# Reading the interface between a minibinder and IF-3

The surface this binder covers on bacterial translation initiation factor IF-3 combines greasy strand and helix side chains with exposed loops and scattered charges. The binder is a 63-residue design that lays two helices across it.

Target sequence: MRRDIPQDTVRRNEQVRAREVRVIGADGEQLGILSRNDAIAHAKELGLDLVEVAATADPPVCRVMDYGRFKYEQQKKKAEAKKNQTVIQIKEIKVRPKTDDHDYDTKVRHIRRFIEEGDRCKVTVFFRGREIVHKDRGQSILDRIVEDTKDIAKMDQEARAEGRTLFMMLAPLPKK

Starting binder: GSSEERRARMVEKLVDYFFPRILDIEELMAEAEKNGDEEELEQLQEMKDSAERKFASKLEALQ

Here is the predicted structure of the unmutated complex.
Amino acid sequence: MRRDIPQDTVRRNEQVRAREVRVIGADGEQLGILSRNDAIAHAKELGLDLVEVAATADPPVCRVMDYGRFKYEQQKKKAEAKKNQTVIQIKEIKVRPKTDDHDYDTKVRHIRRFIEEGDRCKVTVFFRGREIVHKDRGQSILDRIVEDTKDIAKMDQEARAEGRTLFMMLAPLPKK
Amino acid sequence: GSSEERRARMVEKLVDYFFPRILDIEELMAEAEKNGDEEELEQLQEMKDSAERKFASKLEALQ
């Protein structure tokens, strides 16, 4: 079910829903597990915000901080990083089970470019009509791509069949 | 510094490392949802859950 996602999805103060939260204090001190209301009161006493930093932890983790300043500093860091680094994105490259060497080389060049830019690459073999009987060829081309890109990428997810497709995920190798 | 001060600095470093990365994943999820890419959303959700589990585990180790 798709709902509107708020432009700012970070929950803070009364927006925190859990009854108990793990609280990191303003100075990095771990205050332990507090009730939501006690955690909010603590942040207010310091003139700060209670910010939910890990929602799916059990209990959720919150940090006492000046959220306005954090958001401002993050916006500045992102502007600088955007000039020098790309945000991680997932690019999709589609190949056919019967790809000739020229088309193959073109697809690998695109994969290499995306990986070198820091993106993850979803490589999808799409089967049309009777091509579905050639799943072995689809797997072979994915294996070939893995071998031909292993100097800059690793397979994050083993090849998975879904409907009329076979796909895998490639990610950049860790940078030094 | 005391051991408590050293631990507090390590906790601050963990927050500074994980929280911005979790927010970046959430931005990608918002774009994937806008585009209707359910497969990308599922993979990004797994990345977010993994990051949050690592974060919580490292915080627990520093208690």

Every structure and outcome here is a computer prediction, untested by experiment. Each variant is compared with the parent, the best design up to that point. Substitutions always refer to the binder.

## Around the target's strands and loops

Q: What does E4→R + F55→L do?

A: It is predicted to be advantageous, and becomes the parent. Binder E4 has no lasting contact, whereas arginine forms a salt bridge with target E29. F55 rests against target V53 and A54, which the smaller leucine only grazes. The pose shifts, and either the new charge pair or the reduced bulk could be responsible for the gain.

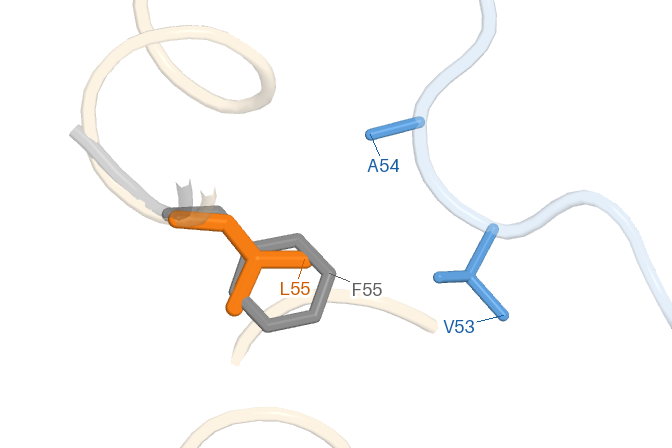
F55→L beside target V53 and A54, with the old binder overlaid on the new pose; old side chains are gray, new ones orange and target residues blue. Each close-up shows one of several predicted models, with close polar atoms joined by dashes; the discussion ignores those that don't recur across predictions.

Q: How does D16→R + L55→K fare?

A: This pair is predicted to be damaging, so the parent stays. Position 16 trades a faint contact with target R63 for a salt bridge to target D27, while K55 loses leucine's light touch on target V53 and A54. The binder adopts a different pose. Lysine may suit that nonpolar patch poorly, though its effect is not isolated.

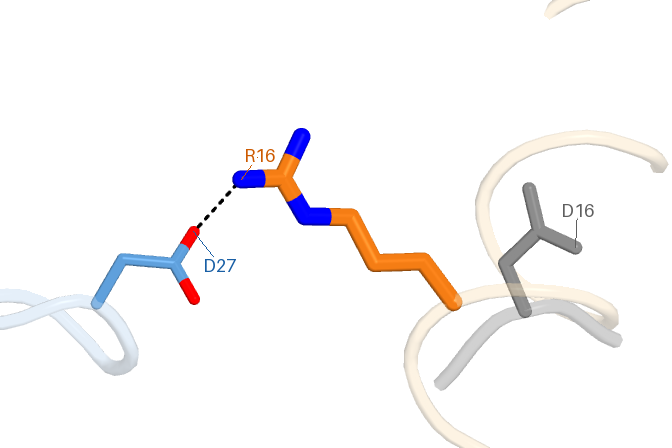
D16→R and target D27, with the old binder overlaid on the new pose.

Q: What about E52→M + E60→M?

A: The prediction is strongly damaging. Binder E52 lies against target A54 and T56, hydrogen bonding to T56 and to the backbone of A55 and T56. Methionine keeps the packing but none of those bonds. M60 also gives up a salt bridge to target R22, and the pose shifts. Either polar loss could be costly.

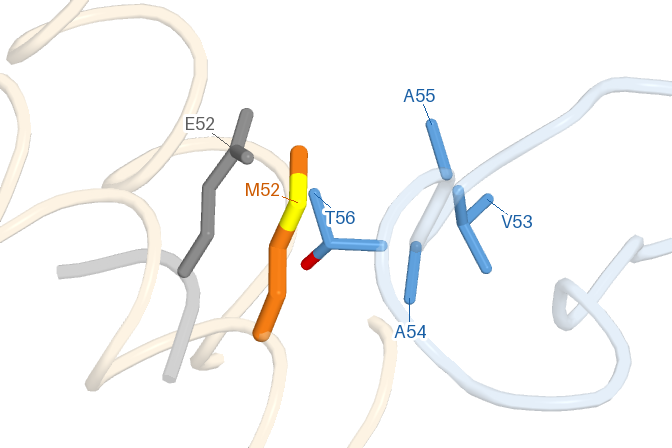
E52→M beside target V53, A54, A55 and T56.

Q: Does K34→G + D49→N matter?

A: It is predicted to be tolerated, with no real change, and is not kept. Position 34 has no stable target contact either way, and N49 brushes target T56 just as aspartate does.

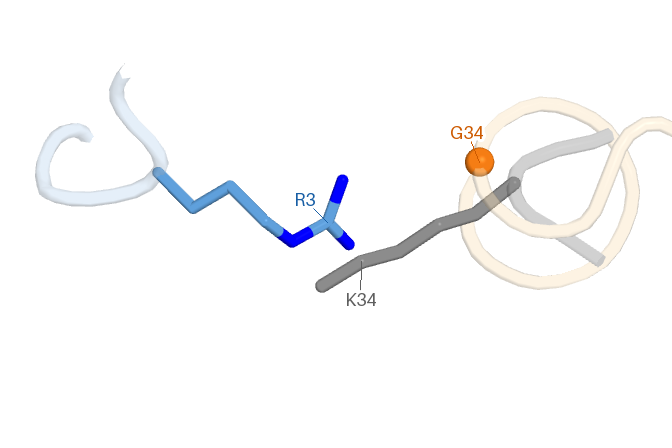
K34→G with target R3.

Q: And K34→E + E42→L?

A: These too are predicted to be tolerated, leaving the parent in place. Neither position engages the target before or after, which probably explains why reversing one charge and removing another does so little.

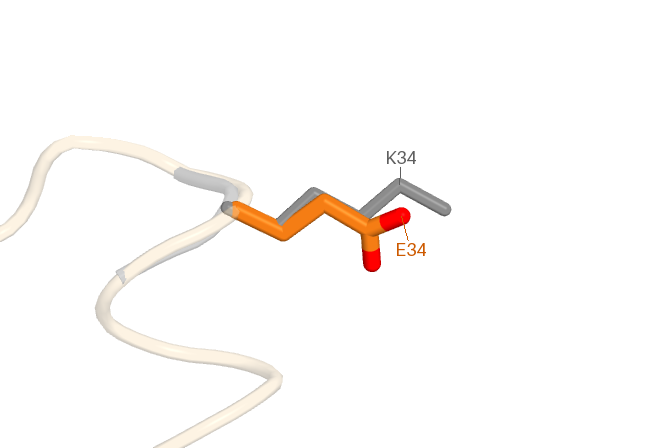
K34→E, with the old binder overlaid on the new pose and no target residue near enough to draw.

## Along the binder's second helix

Q: What follows from A56→I + L59→F?

A: The variant is predicted to be severely damaging. Binder A56 only skims target A57 and V61, while isoleucine presses against A54 and A57. F59 still meets target I24 but loses leucine's contact with V61 and its backbone hydrogen bond to Q30.

As the pose shifts, binder P20 and L23 gain contacts with target F70 and V10, respectively. Binder E52, however, loses its hold on target A54 and the A55 backbone. Added bulk may be levering the helix out of place.

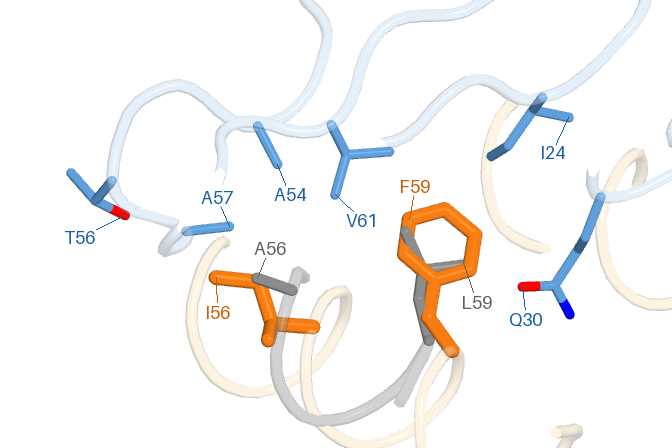
L59→F and A56→I among target I24, Q30, A54, T56, A57 and V61.

Q: How about E31→R + Q43→E?

A: The modelled effect is neutral, and neither is kept. Position 31 stays unengaged, and E43 loses glutamine's marginal contact with target K122. Although the pose shifts, an acid near that lysine yields no steady salt bridge.

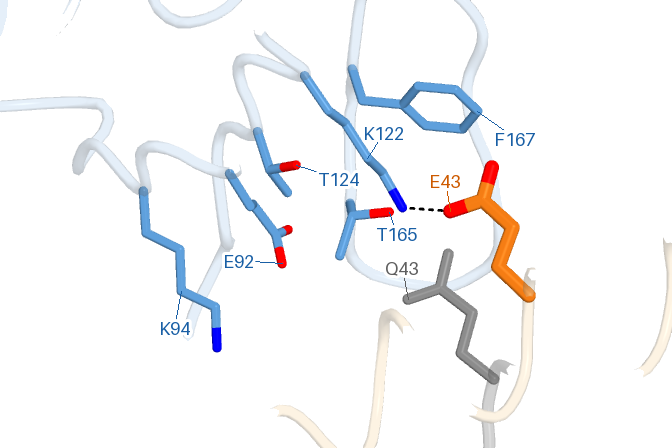
Q43→E with target E92, K94, K122, T124, T165 and F167.

Q: What happens with R4→T + E52→Y?

A: This is predicted to be highly damaging, and no reliable pose emerges. In the parent, R4 pairs with target E29 and binder E52 bonds to the target's A55–T56 loop. Threonine cannot make a salt bridge, and tyrosine is a bulky, uncharged substitute for glutamate, so both could contribute.

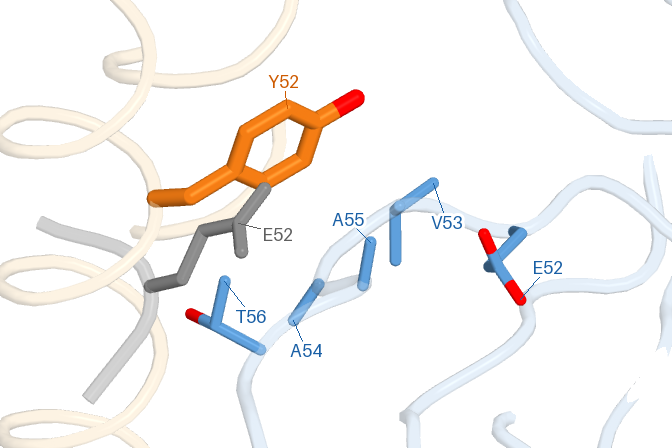
E52→Y beside target E52, V53, A54, A55 and T56.

## The first helix and its surroundings

Q: What is the effect of E27→D + E40→Y?

A: It is predicted to be tolerated, without displacing the parent. The shorter acid at 27 preserves the salt bridge to target K78. Position 40, previously unengaged, now sets a ring against target F114 in a shifted pose. The contacts do not explain why this brings no gain.

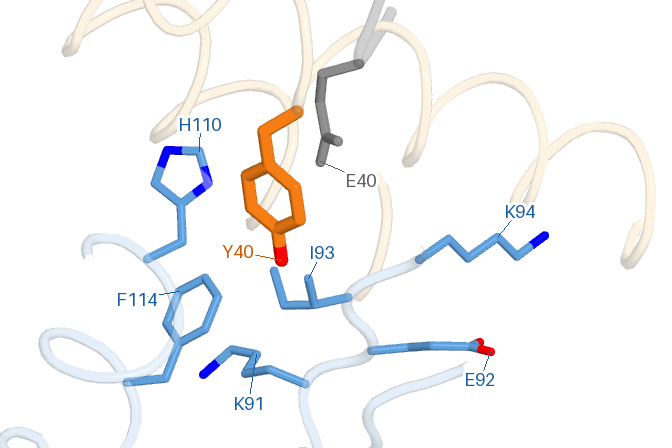
E40→Y with target K91, E92, I93, K94, H110 and F114.

Q: Where does L23→F + E40→Q lead?

A: The design is predicted to fare about the same, so the parent remains. Binder L23 touches target F70, and phenylalanine extends that contact to V10, Y67 and Q74. Position 40 stays free. With the pose shifted, binder P20 gains target F70 while binder L59 loses target V61, so gains and losses may cancel.

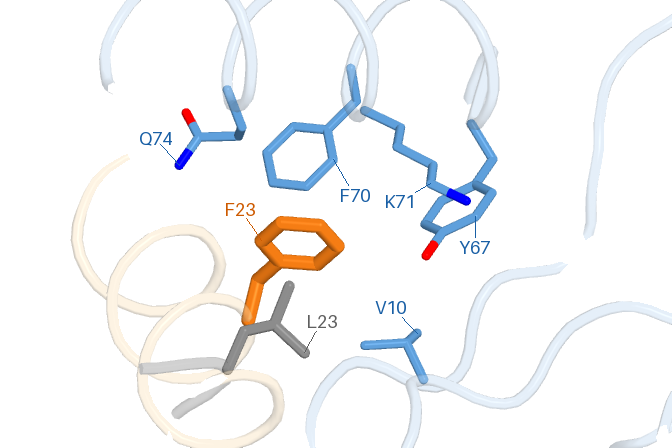
L23→F among target V10, Y67, F70, K71 and Q74.

Q: What of L23→E + A56→W?

A: Together they are predicted to be very damaging, leaving the binder's placement uncertain. Glutamate puts a charge where leucine meets target F70, and tryptophan needs far more room than alanine beside target A57 and V61. Both are plausible culprits.

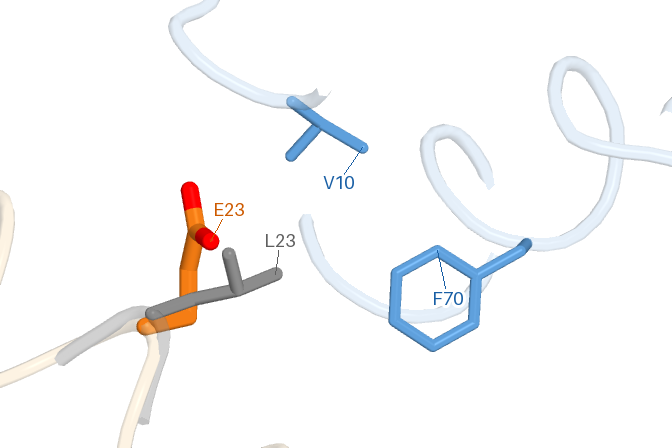
L23→E near target V10 and F70, with the variant overlaid on the parent's pose.

## The target's A55–T56 loop and other contacts

Q: How does E52→K + L59→F turn out?

A: Strongly damaging is the prediction, with no trustworthy pose. Lysine cannot accept hydrogen bonds from the target loop as glutamate can. Phenylalanine again replaces the leucine seated against target I24 and V61. Each position has appeared in a poor variant already, so the blame cannot be divided.

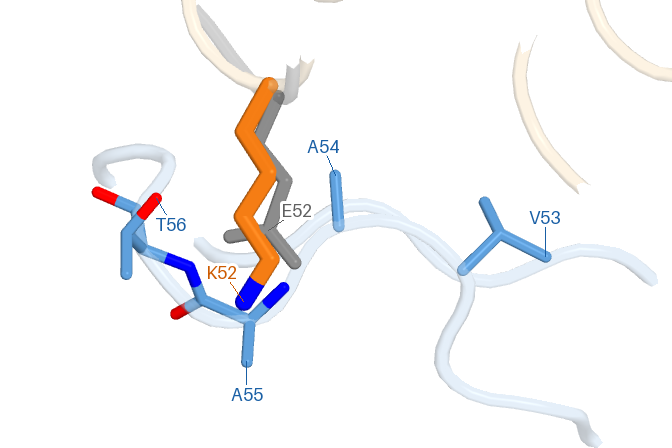
E52→K near target V53, A54, A55 and T56, with the variant overlaid on the parent's pose.

Q: What comes of E26→Q + E52→L?

A: It is predicted to be severely damaging, and the binder again has no dependable placement. The parent's E26 hydrogen bonds to target T9, which glutamine could in principle still do. Leucine's side chain cannot hydrogen bond to the A55–T56 loop, making position 52 the likelier cause.

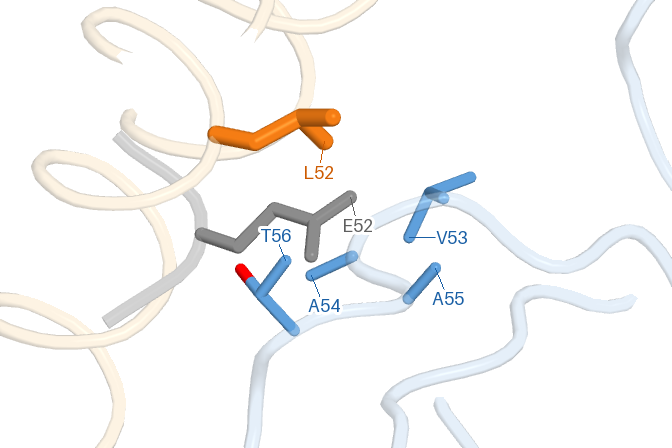
E52→L beside target V53, A54, A55 and T56.

Q: What does E12→T + D49→E change?

A: This pair is predicted to be advantageous, and is carried forward as the new parent. Binder E12 lies against target D27 and G28 and forms a salt bridge with R63, whereas threonine only brushes them. The longer E49 settles against target T56, which aspartate hardly reaches. That closer fit, or removing an acid beside target D27, may outweigh the lost bridge.

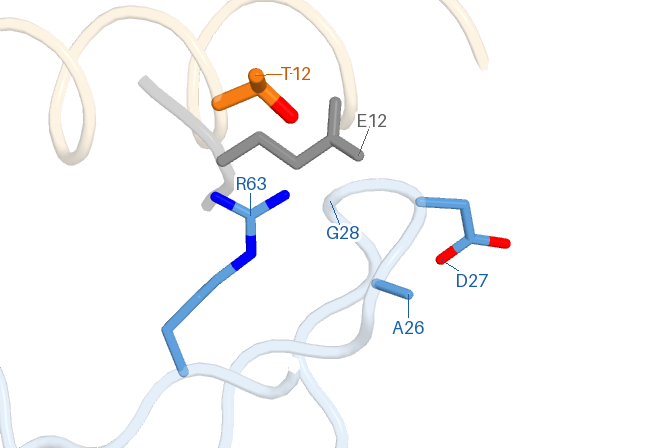
E12→T with target A26, D27, G28 and R63.

Q: How does E42→S + E46→Y compare?

A: It is predicted to be tolerated, but is not adopted. Previously unengaged, position 42 gains a hydrogen bond to target E162. Binder E46 pairs with target R160 but sits near the like charge of E162, while tyrosine leans on Q157 and R160. Losing an attraction and a repulsion together may be an even trade.

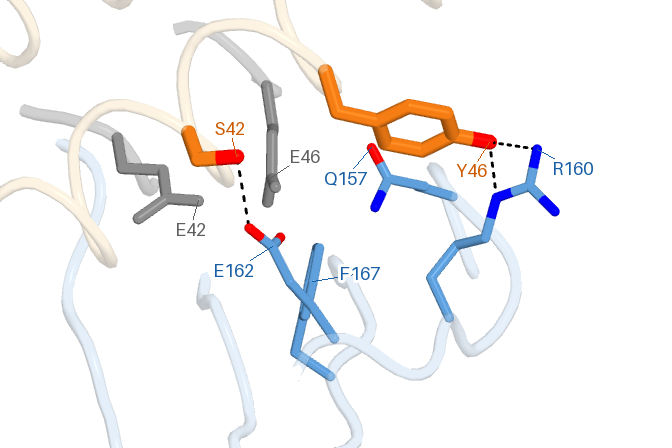
E46→Y and E42→S with target Q157, R160, E162 and F167.

Q: And A8→V + E52→D?

A: The prediction is that both are tolerated, with no net gain, so the parent stands. D52 retains glutamate's packing and hydrogen bonds at the target loop, suggesting that the carboxylate matters more than chain length. V8 extends alanine's contact with target G28 to E29. In the shifted pose, binder L59 gains packing against target Q30, while binder V11 and V15 lose target G28 and R63, respectively.

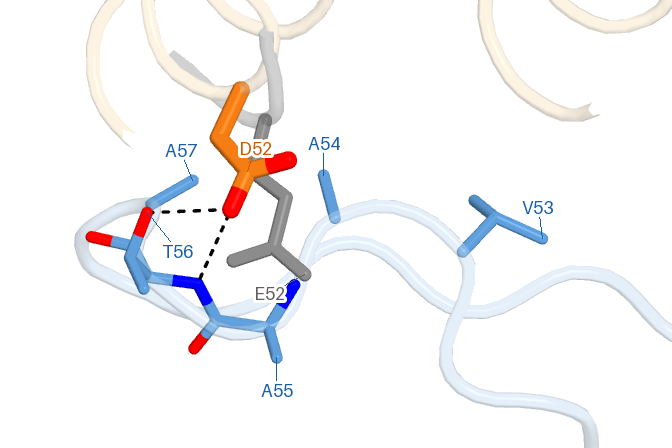
E52→D beside target V53, A54, A55, T56 and A57.

## What this surface asks of a binder

The best design carries E4→R + F55→L + E12→T + D49→E. It is predicted to improve on the start, with a confidently modelled interface.

Final binder: GSSRERRARMVTKLVDYFFPRILDIEELMAEAEKNGDEEELEQLQEMKESAERKLASKLEALQ

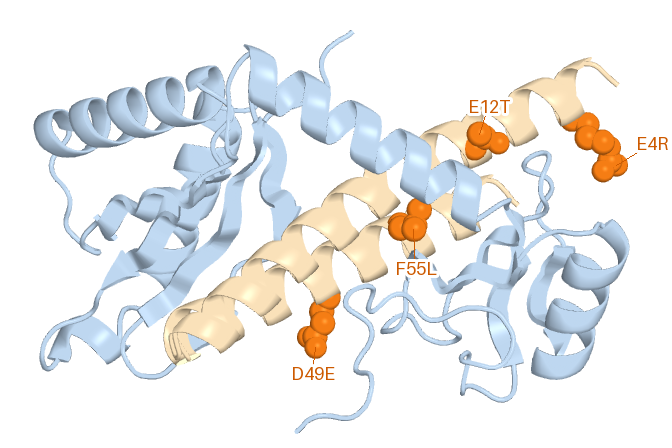
The final complex, with the target pale blue, the binder pale orange and side chains that differ from the start as orange spheres.

The predictions favor an acid at binder position 52, hydrogen bonded to the target's A55–T56 loop. Aspartate serves as well as glutamate, whereas every variant with methionine, tyrosine, lysine or leucine there fares far worse, though always alongside another substitution.

They also favor nonpolar contacts: leucine or phenylalanine at binder 23 against target F70, and L59 against target I24 and V61. Binder V11 meets target I24, G28 and Q30, and binder F19 meets target V10, V51, V53, M65 and F70, but neither is varied here.

Around these, the favored design pairs binder R4 with target E29, D24 and E27 with target K78, and E60 with target R22. It also has threonine at 12, glutamate at 49 and leucine at 55, each introduced as half of a pair. Binder positions 31, 34, 40 and 42 appear permissive.

With the same caution about paired substitutions, the predictions argue against extra bulk at binder 56 and 59, an acid at 23, lysine at 55 and, most consistently, losing the carboxylate at 52.